Edits to a minibinder against an ArsR/SmtB family transcription factor

The target was an ArsR/SmtB family transcription factor from Micromonosporaceae, and the sequence used may represent one domain of it.

Target sequence: MSRLTSPAEAGPNAAARWDATDDTDAVRIASMCKALGDPVRLRMLTTMATRGQVCVCDLVNASDLSGPTISYHLKVLREAGLVNCQRRGTWVYYWLMPTAVDQLAQCLAAVSARRAR

Starting binder, 79 residues: MKTKEEIIAELKKETDPKELGSLFAQLWVITKKEGNEELFDKVLAEVAEKHGYDEIERLDFKSSYAAPGNPQVKALEAA

In silico complex, binder last:
Amino acid sequence: MSRLTSPAEAGPNAAARWDATDDTDAVRIASMCKALGDPVRLRMLTTMATRGQVCVCDLVNASDLSGPTISYHLKVLREAGLVNCQRRGTWVYYWLMPTAVDQLAQCLAAVSARRAR
Amino acid sequence: MKTKEEIIAELKKETDPKELGSLFAQLWVITKKEGNEELFDKVLAEVAEKHGYDEIERLDFKSSYAAPGNPQVKALEAA
Repeated sequence: MSRLTSPAEAGPNAAARWDATDDTDAVRIASMCKALGDPVRLRMLTTMATRGQVCVCDLVNASDLSGPTISYHLKVLREAGLVNCQRRGTWVYYWLMPTAVDQLAQCLAAVSARRAR
Repeated sequence: MKTKEEIIAELKKETDPKELGSLFAQLWVITKKEGNEELFDKVLAEVAEKHGYDEIERLDFKSSYAAPGNPQVKALEAA
């Protein structure tokens, strides 16, 4: 199935394949980019990076967002694999997944290094 | 000021996350004053089932209102 490619996959003016070095991870990277395509979620991630881990209570105090809104944003980050969490009594603590963040950073660095001169 | 029963009736109808947050903050303050956390948990479970919230989302939600210094809760407690 996925071993067959046709010329129709090429761009409108050519039959050439995509100029990409790591198409196998493009779906995963795109998912993470979608999750970070919101200023609130980006601030949540950077706060976790700075503090190592955050209680949901810290996120409430850092923003005027409602509980359901905070919960939604955290779910988007969890489903993208960017963060993990643990219940500790009454509180829920969140931290970033370093391997996922490193993978995204490596992708962007590779793009930057390849730009034409 | 809305009664506990009015808040619960509104919670069962409301779909906007911002309004749900405000209503749950009000319910939290009332149920905490009454020492009736079980009622809060029951209403949260019913609303969560309607909206498809998973267990972690429910924990996040409740954790946010239990947080010391939650601005919505503090404003209501001062009233």

The site on the target comprised a helical surface from Val56 to Arg78, including a loop around Ser66, and nearby strands bearing Cys85, Arg87, Trp91, Val92 and Tyr94. The binder met it mainly through helix 4, its flanking loops and part of helix 2. All structures and binding effects described here were predicted by computation, not measured. Each candidate was compared with the baseline, the best design up to that point.

The first candidate had glutamine in place of binder Glu57, which packed against target Lys75, formed a salt bridge with it and made a backbone hydrogen bond to Ser71. It ranked far better and became the baseline. Gln57 kept only the packing, and binder Pro68 and Asn70 lost their contacts with target Asn61 and Val60. These losses do not explain the gain, but the salt bridge was evidently dispensable.

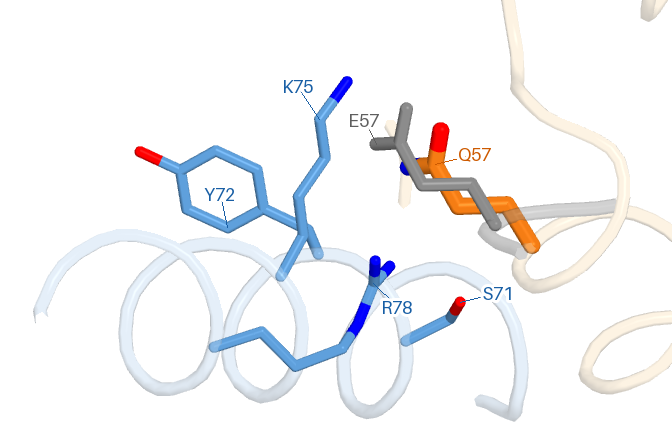
Glutamine in place of Glu57 near target Ser71, Tyr72, Lys75 and Arg78, with the old side chain gray, the new one orange and the target blue. Throughout, dashed lines are the polar contacts of just the one model drawn; the text counts only contacts that most of the models share.

Glycine was tried in place of binder Phe61, a helix 4 residue lying against target Pro68 and Ser71. The predicted effect was strongly negative, and the binder could not be placed reliably. Glycine probably both removed a useful nonpolar surface and loosened the helix.

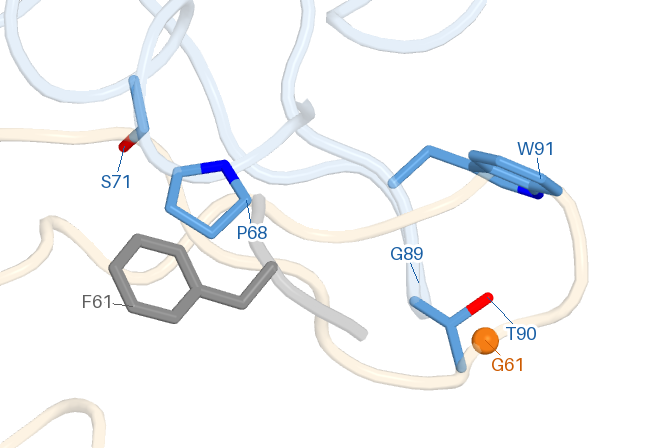
Glycine in place of Phe61, overlaid on the baseline pose, with target Pro68, Ser71 and Trp91.

In helix 2, valine was put in place of binder Lys18, which made a backbone hydrogen bond to target Thr69. This candidate was a much poorer predicted binder. Val18 only grazed Ser66 and Thr69, and its branched, nonpolar side chain seemed ill suited to their hydroxyl groups.

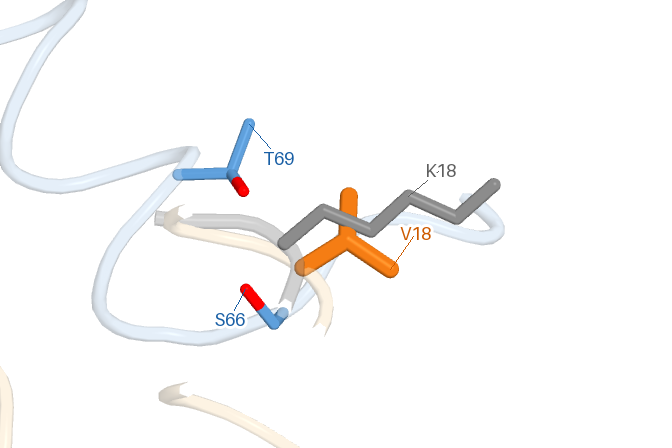
Valine in place of Lys18, with target Ser66 and Thr69.

Alanine in place of binder Ser64 was combined with lysine in place of binder Pro71. The serine had lightly touched target Val56, Val60 and Gly67, and the proline Val60 and Asn61. The pair came out behind in the prediction. Ala64 remained a marginal contact, while Lys71 packed against Asn61 and hydrogen-bonded to its backbone. The added bond did not bring a net gain, and neither edit could be singled out.

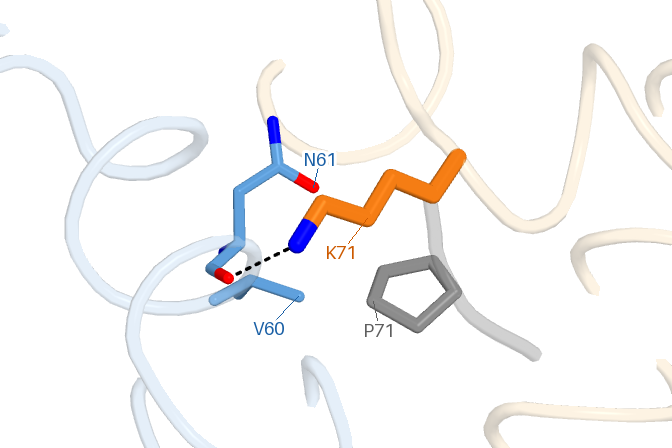
Lysine in place of Pro71, with target Val60 and Asn61.

Another candidate carried proline in place of binder Gly21, which sat in helix 2 just within reach of target Ser66 and Pro68. It ranked far worse. Pro21 pressed against both residues, but binder Pro17 lost its hydrogen bond to Ser66 and its packing against Thr69. The ring may have crowded this close approach or distorted the helix.

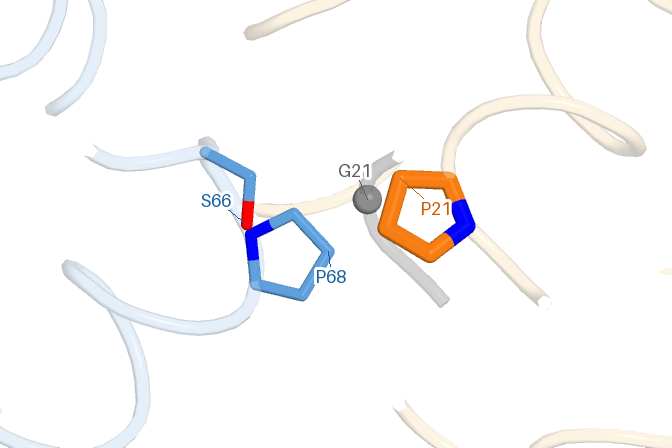
Proline in place of Gly21, with target Ser66 and Pro68.

Glutamate was then tested in place of binder Lys18, with its backbone hydrogen bond to target Thr69. The edit was predicted to be advantageous and was carried forward. Glu18 packed against Leu65 and Ser66 and hydrogen-bonded to Ser66, its backbone and Thr69. A carboxylate can accept bonds from hydroxyls and backbone amides, which probably suited this loop better than lysine or valine did.

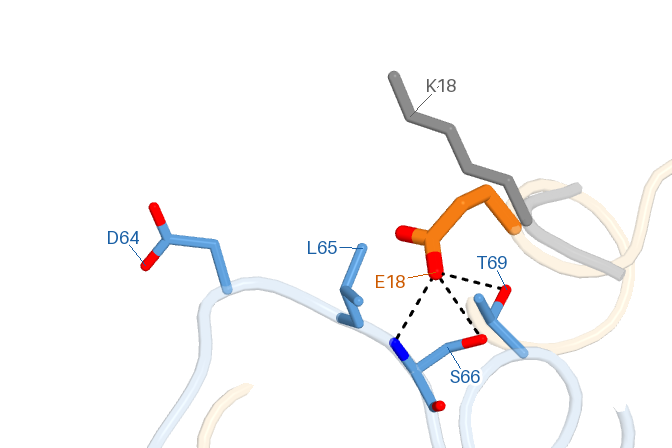
Glutamate in place of Lys18, with target Asp64, Leu65, Ser66 and Thr69.

Arginine in place of binder Gly21 was paired with phenylalanine in place of binder Tyr65. Both original residues skimmed target Pro68, and the glycine also Ser66. The prediction put this candidate far behind, with no dependable binding arrangement. As with proline, position 21 may have lacked room for a side chain, although loss of the tyrosine hydroxyl could have contributed.

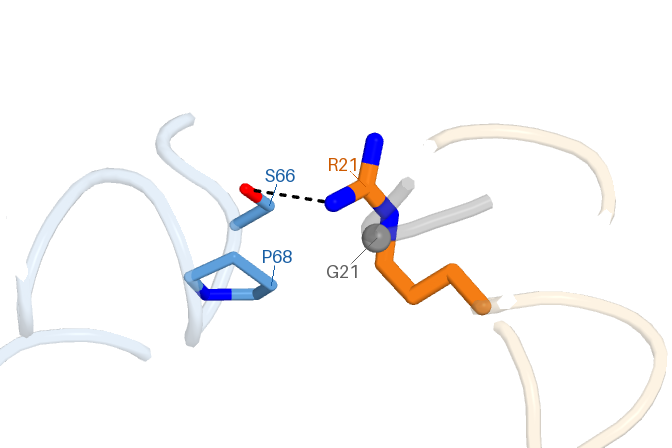
Arginine in place of Gly21, with target Ser66 and Pro68.

In helix 4, aspartate was introduced in place of binder Ile56, which rested on target Arg78, Cys85 and Val92. The candidate ranked worse. Asp56 exchanged that packing for salt bridges with Arg78 and Arg87. Covering the nonpolar patch was apparently worth more than pairing charges, perhaps because a carboxylate is costly to strip of water.

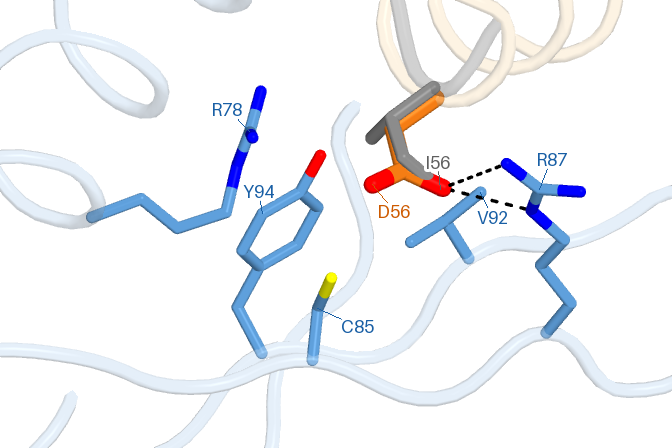
Aspartate in place of Ile56, with target Arg78, Cys85, Arg87 and Val92.

The next candidate combined leucine in place of binder Pro17 with arginine in place of binder Lys62. The proline made a backbone hydrogen bond to target Ser66 and packed against Pro68 and Thr69, whereas the lysine had no persistent target contact. The result was a better predicted binder, and both edits entered the baseline. Leu17 kept the proline's contacts and also reached Tyr72, while Arg62 stayed unengaged. Binder Gln57 regained packing against Lys75, which had lapsed in the preceding baseline. Wider nonpolar coverage was a plausible cause, but neither edit was tested alone.

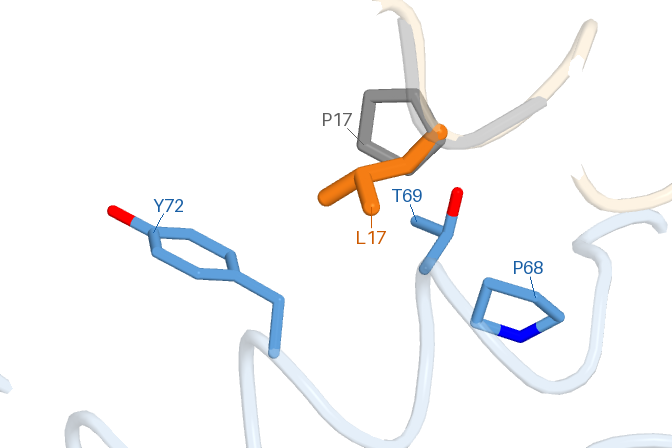
Leucine in place of Pro17, with target Pro68, Thr69 and Tyr72.

Histidine in place of binder Glu18 was tried alongside glutamine in place of binder Pro71. The glutamate had engaged target Leu65, Ser66 and Thr69, and the proline now lay against Val60. Together the edits were predicted to be severely damaging, and the model gave no trustworthy placement. Loss of the carboxylate's hydrogen bonds was a likely factor, though the proline's packing may also have mattered.

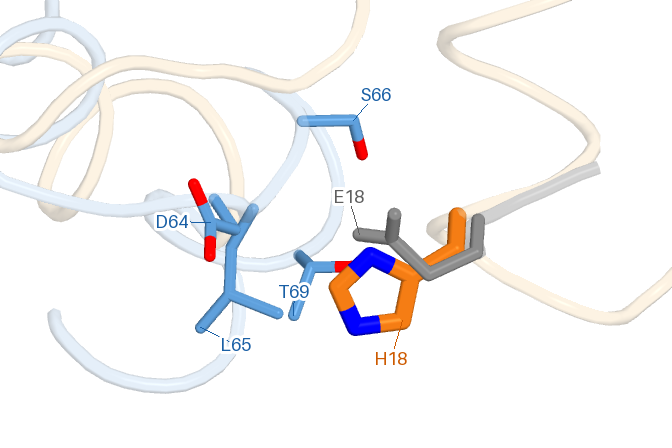
Histidine in place of Glu18, overlaid on the baseline pose, with target Asp64, Leu65, Ser66 and Thr69.

Glutamate in place of binder Asp54, a loop residue salt-bridged to target Arg78, came with leucine in place of binder Gln72, which brushed Ser66. The predicted effect was large and negative. Neither new residue held a lasting contact, and the binder shifted. Its Glu18 lost the packing and a hydrogen bond at Ser66, and its Ile56 left Arg78. The salt bridge may have depended on aspartate's shorter reach, but the two effects were not separable.

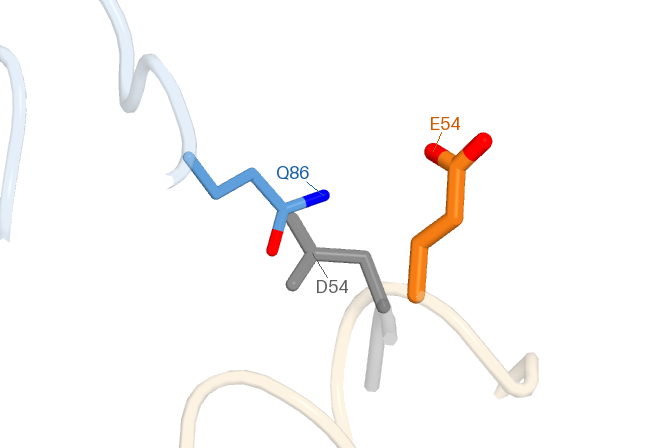
Glutamate in place of Asp54, with the baseline binder overlaid on the candidate's pose and target Gln86 drawn.

Leucine was examined in place of binder Ser64, which made glancing contact with target Val56, Val60 and Gly67. This candidate came out far behind in the prediction. Leu64 packed against those residues and Cys57, but binder Glu55 lost its salt bridge to Arg87, binder Ile56 left Val92, and binder Asp54 lay near the like-charged target Glu79. The added bulk probably levered helix 4 away from its other partners.

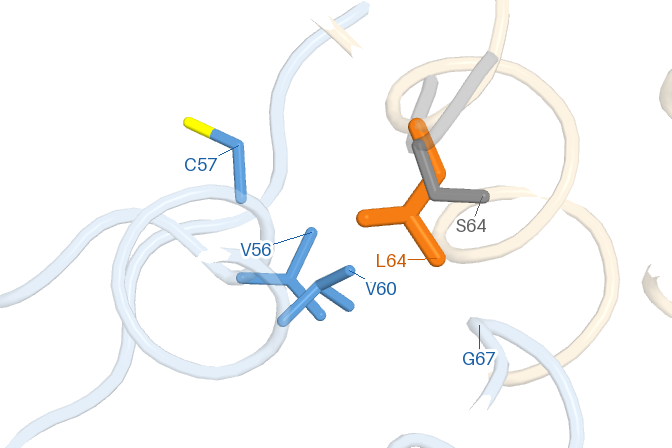
Leucine in place of Ser64, with target Val56, Cys57, Val60 and Gly67.

Glutamate in place of binder Leu59 was combined with arginine in place of binder Gly69. The leucine lay across target Arg87 and Val92, and the glycine was at the fringe of Asn61. The candidate was a poorer predicted binder. Glu59 packed and formed a salt bridge with Arg87, but binder Glu55 lost its own bridge there, and neither position 59 nor Ile56 still covered Val92. Arg69 remained peripheral. Nonpolar packing seemed to have been given up for a mere exchange of salt bridges, although the arginine's role was unresolved.

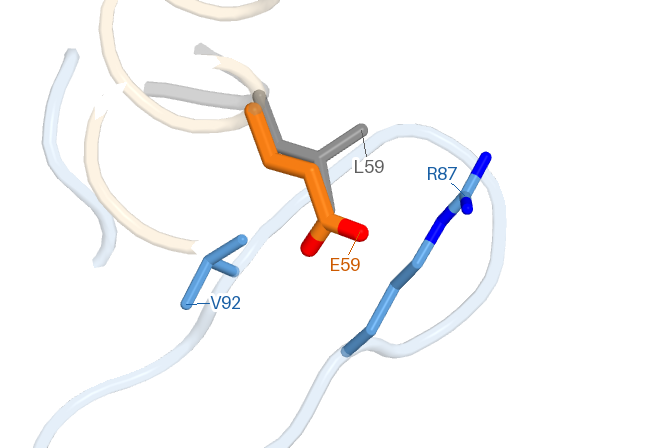
Glutamate in place of Leu59, with target Arg87 and Val92.

Isoleucine was also tried in place of binder Leu59, over target Arg87 and Val92. The edit was predicted to be tolerated, ranking about level, and was not adopted. Ile59 retained both contacts and added Trp91, suggesting that either aliphatic shape could serve.

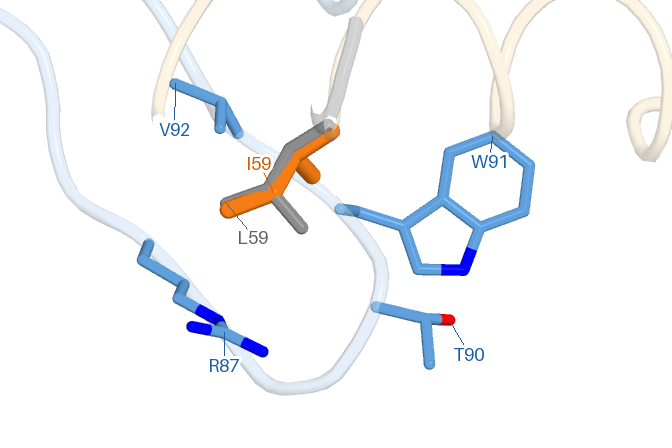
Isoleucine in place of Leu59, with target Arg87, Trp91 and Val92.

Tyrosine was put in place of binder Leu17, which packed against target Pro68, Thr69 and Tyr72 and made a backbone hydrogen bond to Ser66. The predicted effect was essentially neutral, so leucine stayed. Tyr17 made the same contacts, and its ring apparently added nothing to the coverage leucine provided.

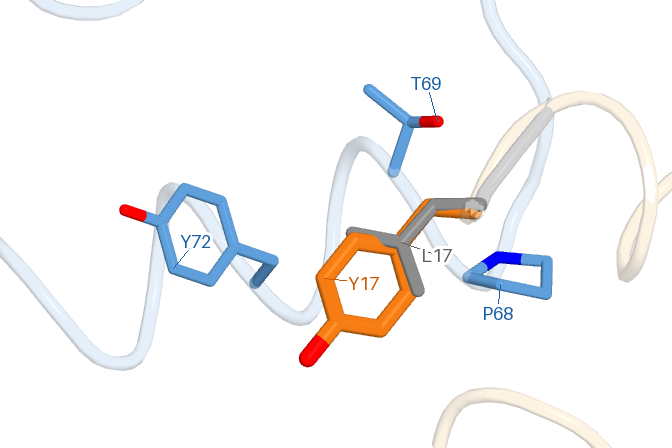
Tyrosine in place of Leu17, with target Pro68, Thr69 and Tyr72.

Phenylalanine in place of binder Leu59 was paired with proline in place of binder Asp60. The leucine covered target Arg87 and Val92, while the aspartate packed against Val56, Ser71 and Tyr94 and hydrogen-bonded to the latter two. The pair ranked far worse. Phe59 kept the leucine's contacts and added Thr90, but Pro60 only packed against Val56 and Val92. Binder Tyr53, Gln57 and Phe61 gained contacts, while Ile56 left Arg78. The lost hydrogen bonds and a proline within helix 4 were likely causes, though phenylalanine was not tested separately.

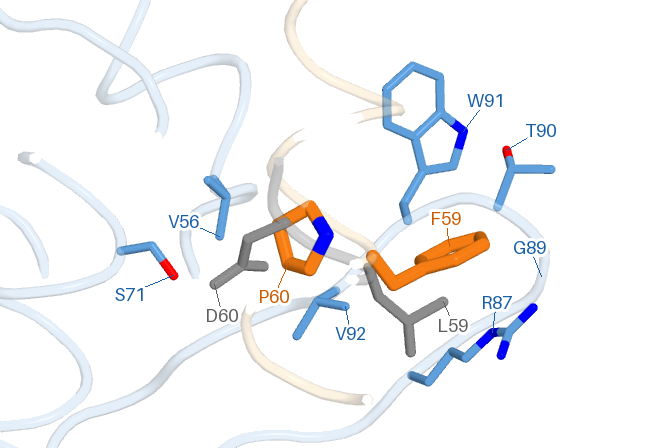
Proline in place of Asp60 and phenylalanine in place of Leu59, with target Val56, Ser71, Arg87, Thr90 and Val92.

The best design overall carried Leu17, Glu18, Gln57 and Arg62. It ranked far better than the starting binder, and its interface was predicted with confidence.

Final binder: MKTKEEIIAELKKETDLEELGSLFAQLWVITKKEGNEELFDKVLAEVAEKHGYDEIQRLDFRSSYAAPGNPQVKALEAA

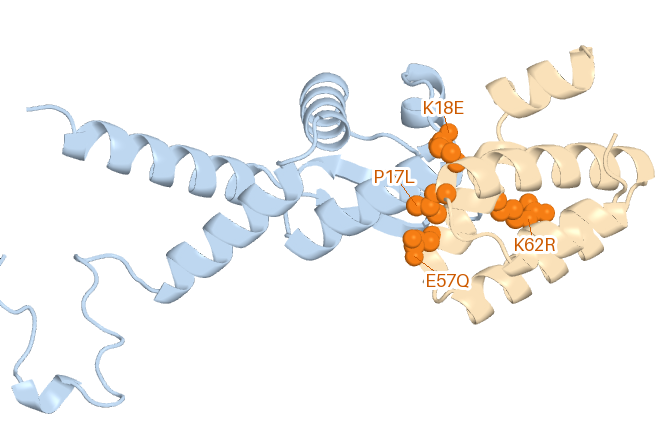
The final complex, with the target pale blue, the binder pale orange and the side chains that differ from the start as orange spheres.

On binder helix 2, the predictions favored leucine or tyrosine at 17 over target Pro68, Thr69 and Tyr72, glutamate at 18 to bond with Ser66 and Thr69, and glycine at 21. On helix 4, they favored aliphatic residues at 56 and 59 over target Cys85, Val92 and the arginine stems, neutral glutamine at 57 beside Lys75, and phenylalanine at 61 against Pro68 and Ser71. Binder Asp60, bonded to target Ser71 and Tyr94, and binder Asp54 and Glu55, paired with target Arg78 and Arg87, appeared worth keeping, although none was changed alone. Binder Ser63, Ala67 and Pro71 completed the interface against target Trp91, Cys57 and Val60.

The predictions argued against bulk at binder positions 21 and 64, proline within the contacting helices, stripping the side chain at 61, and trading nonpolar packing for salt bridges. Added contacts were a poor guide when they came at the expense of established ones.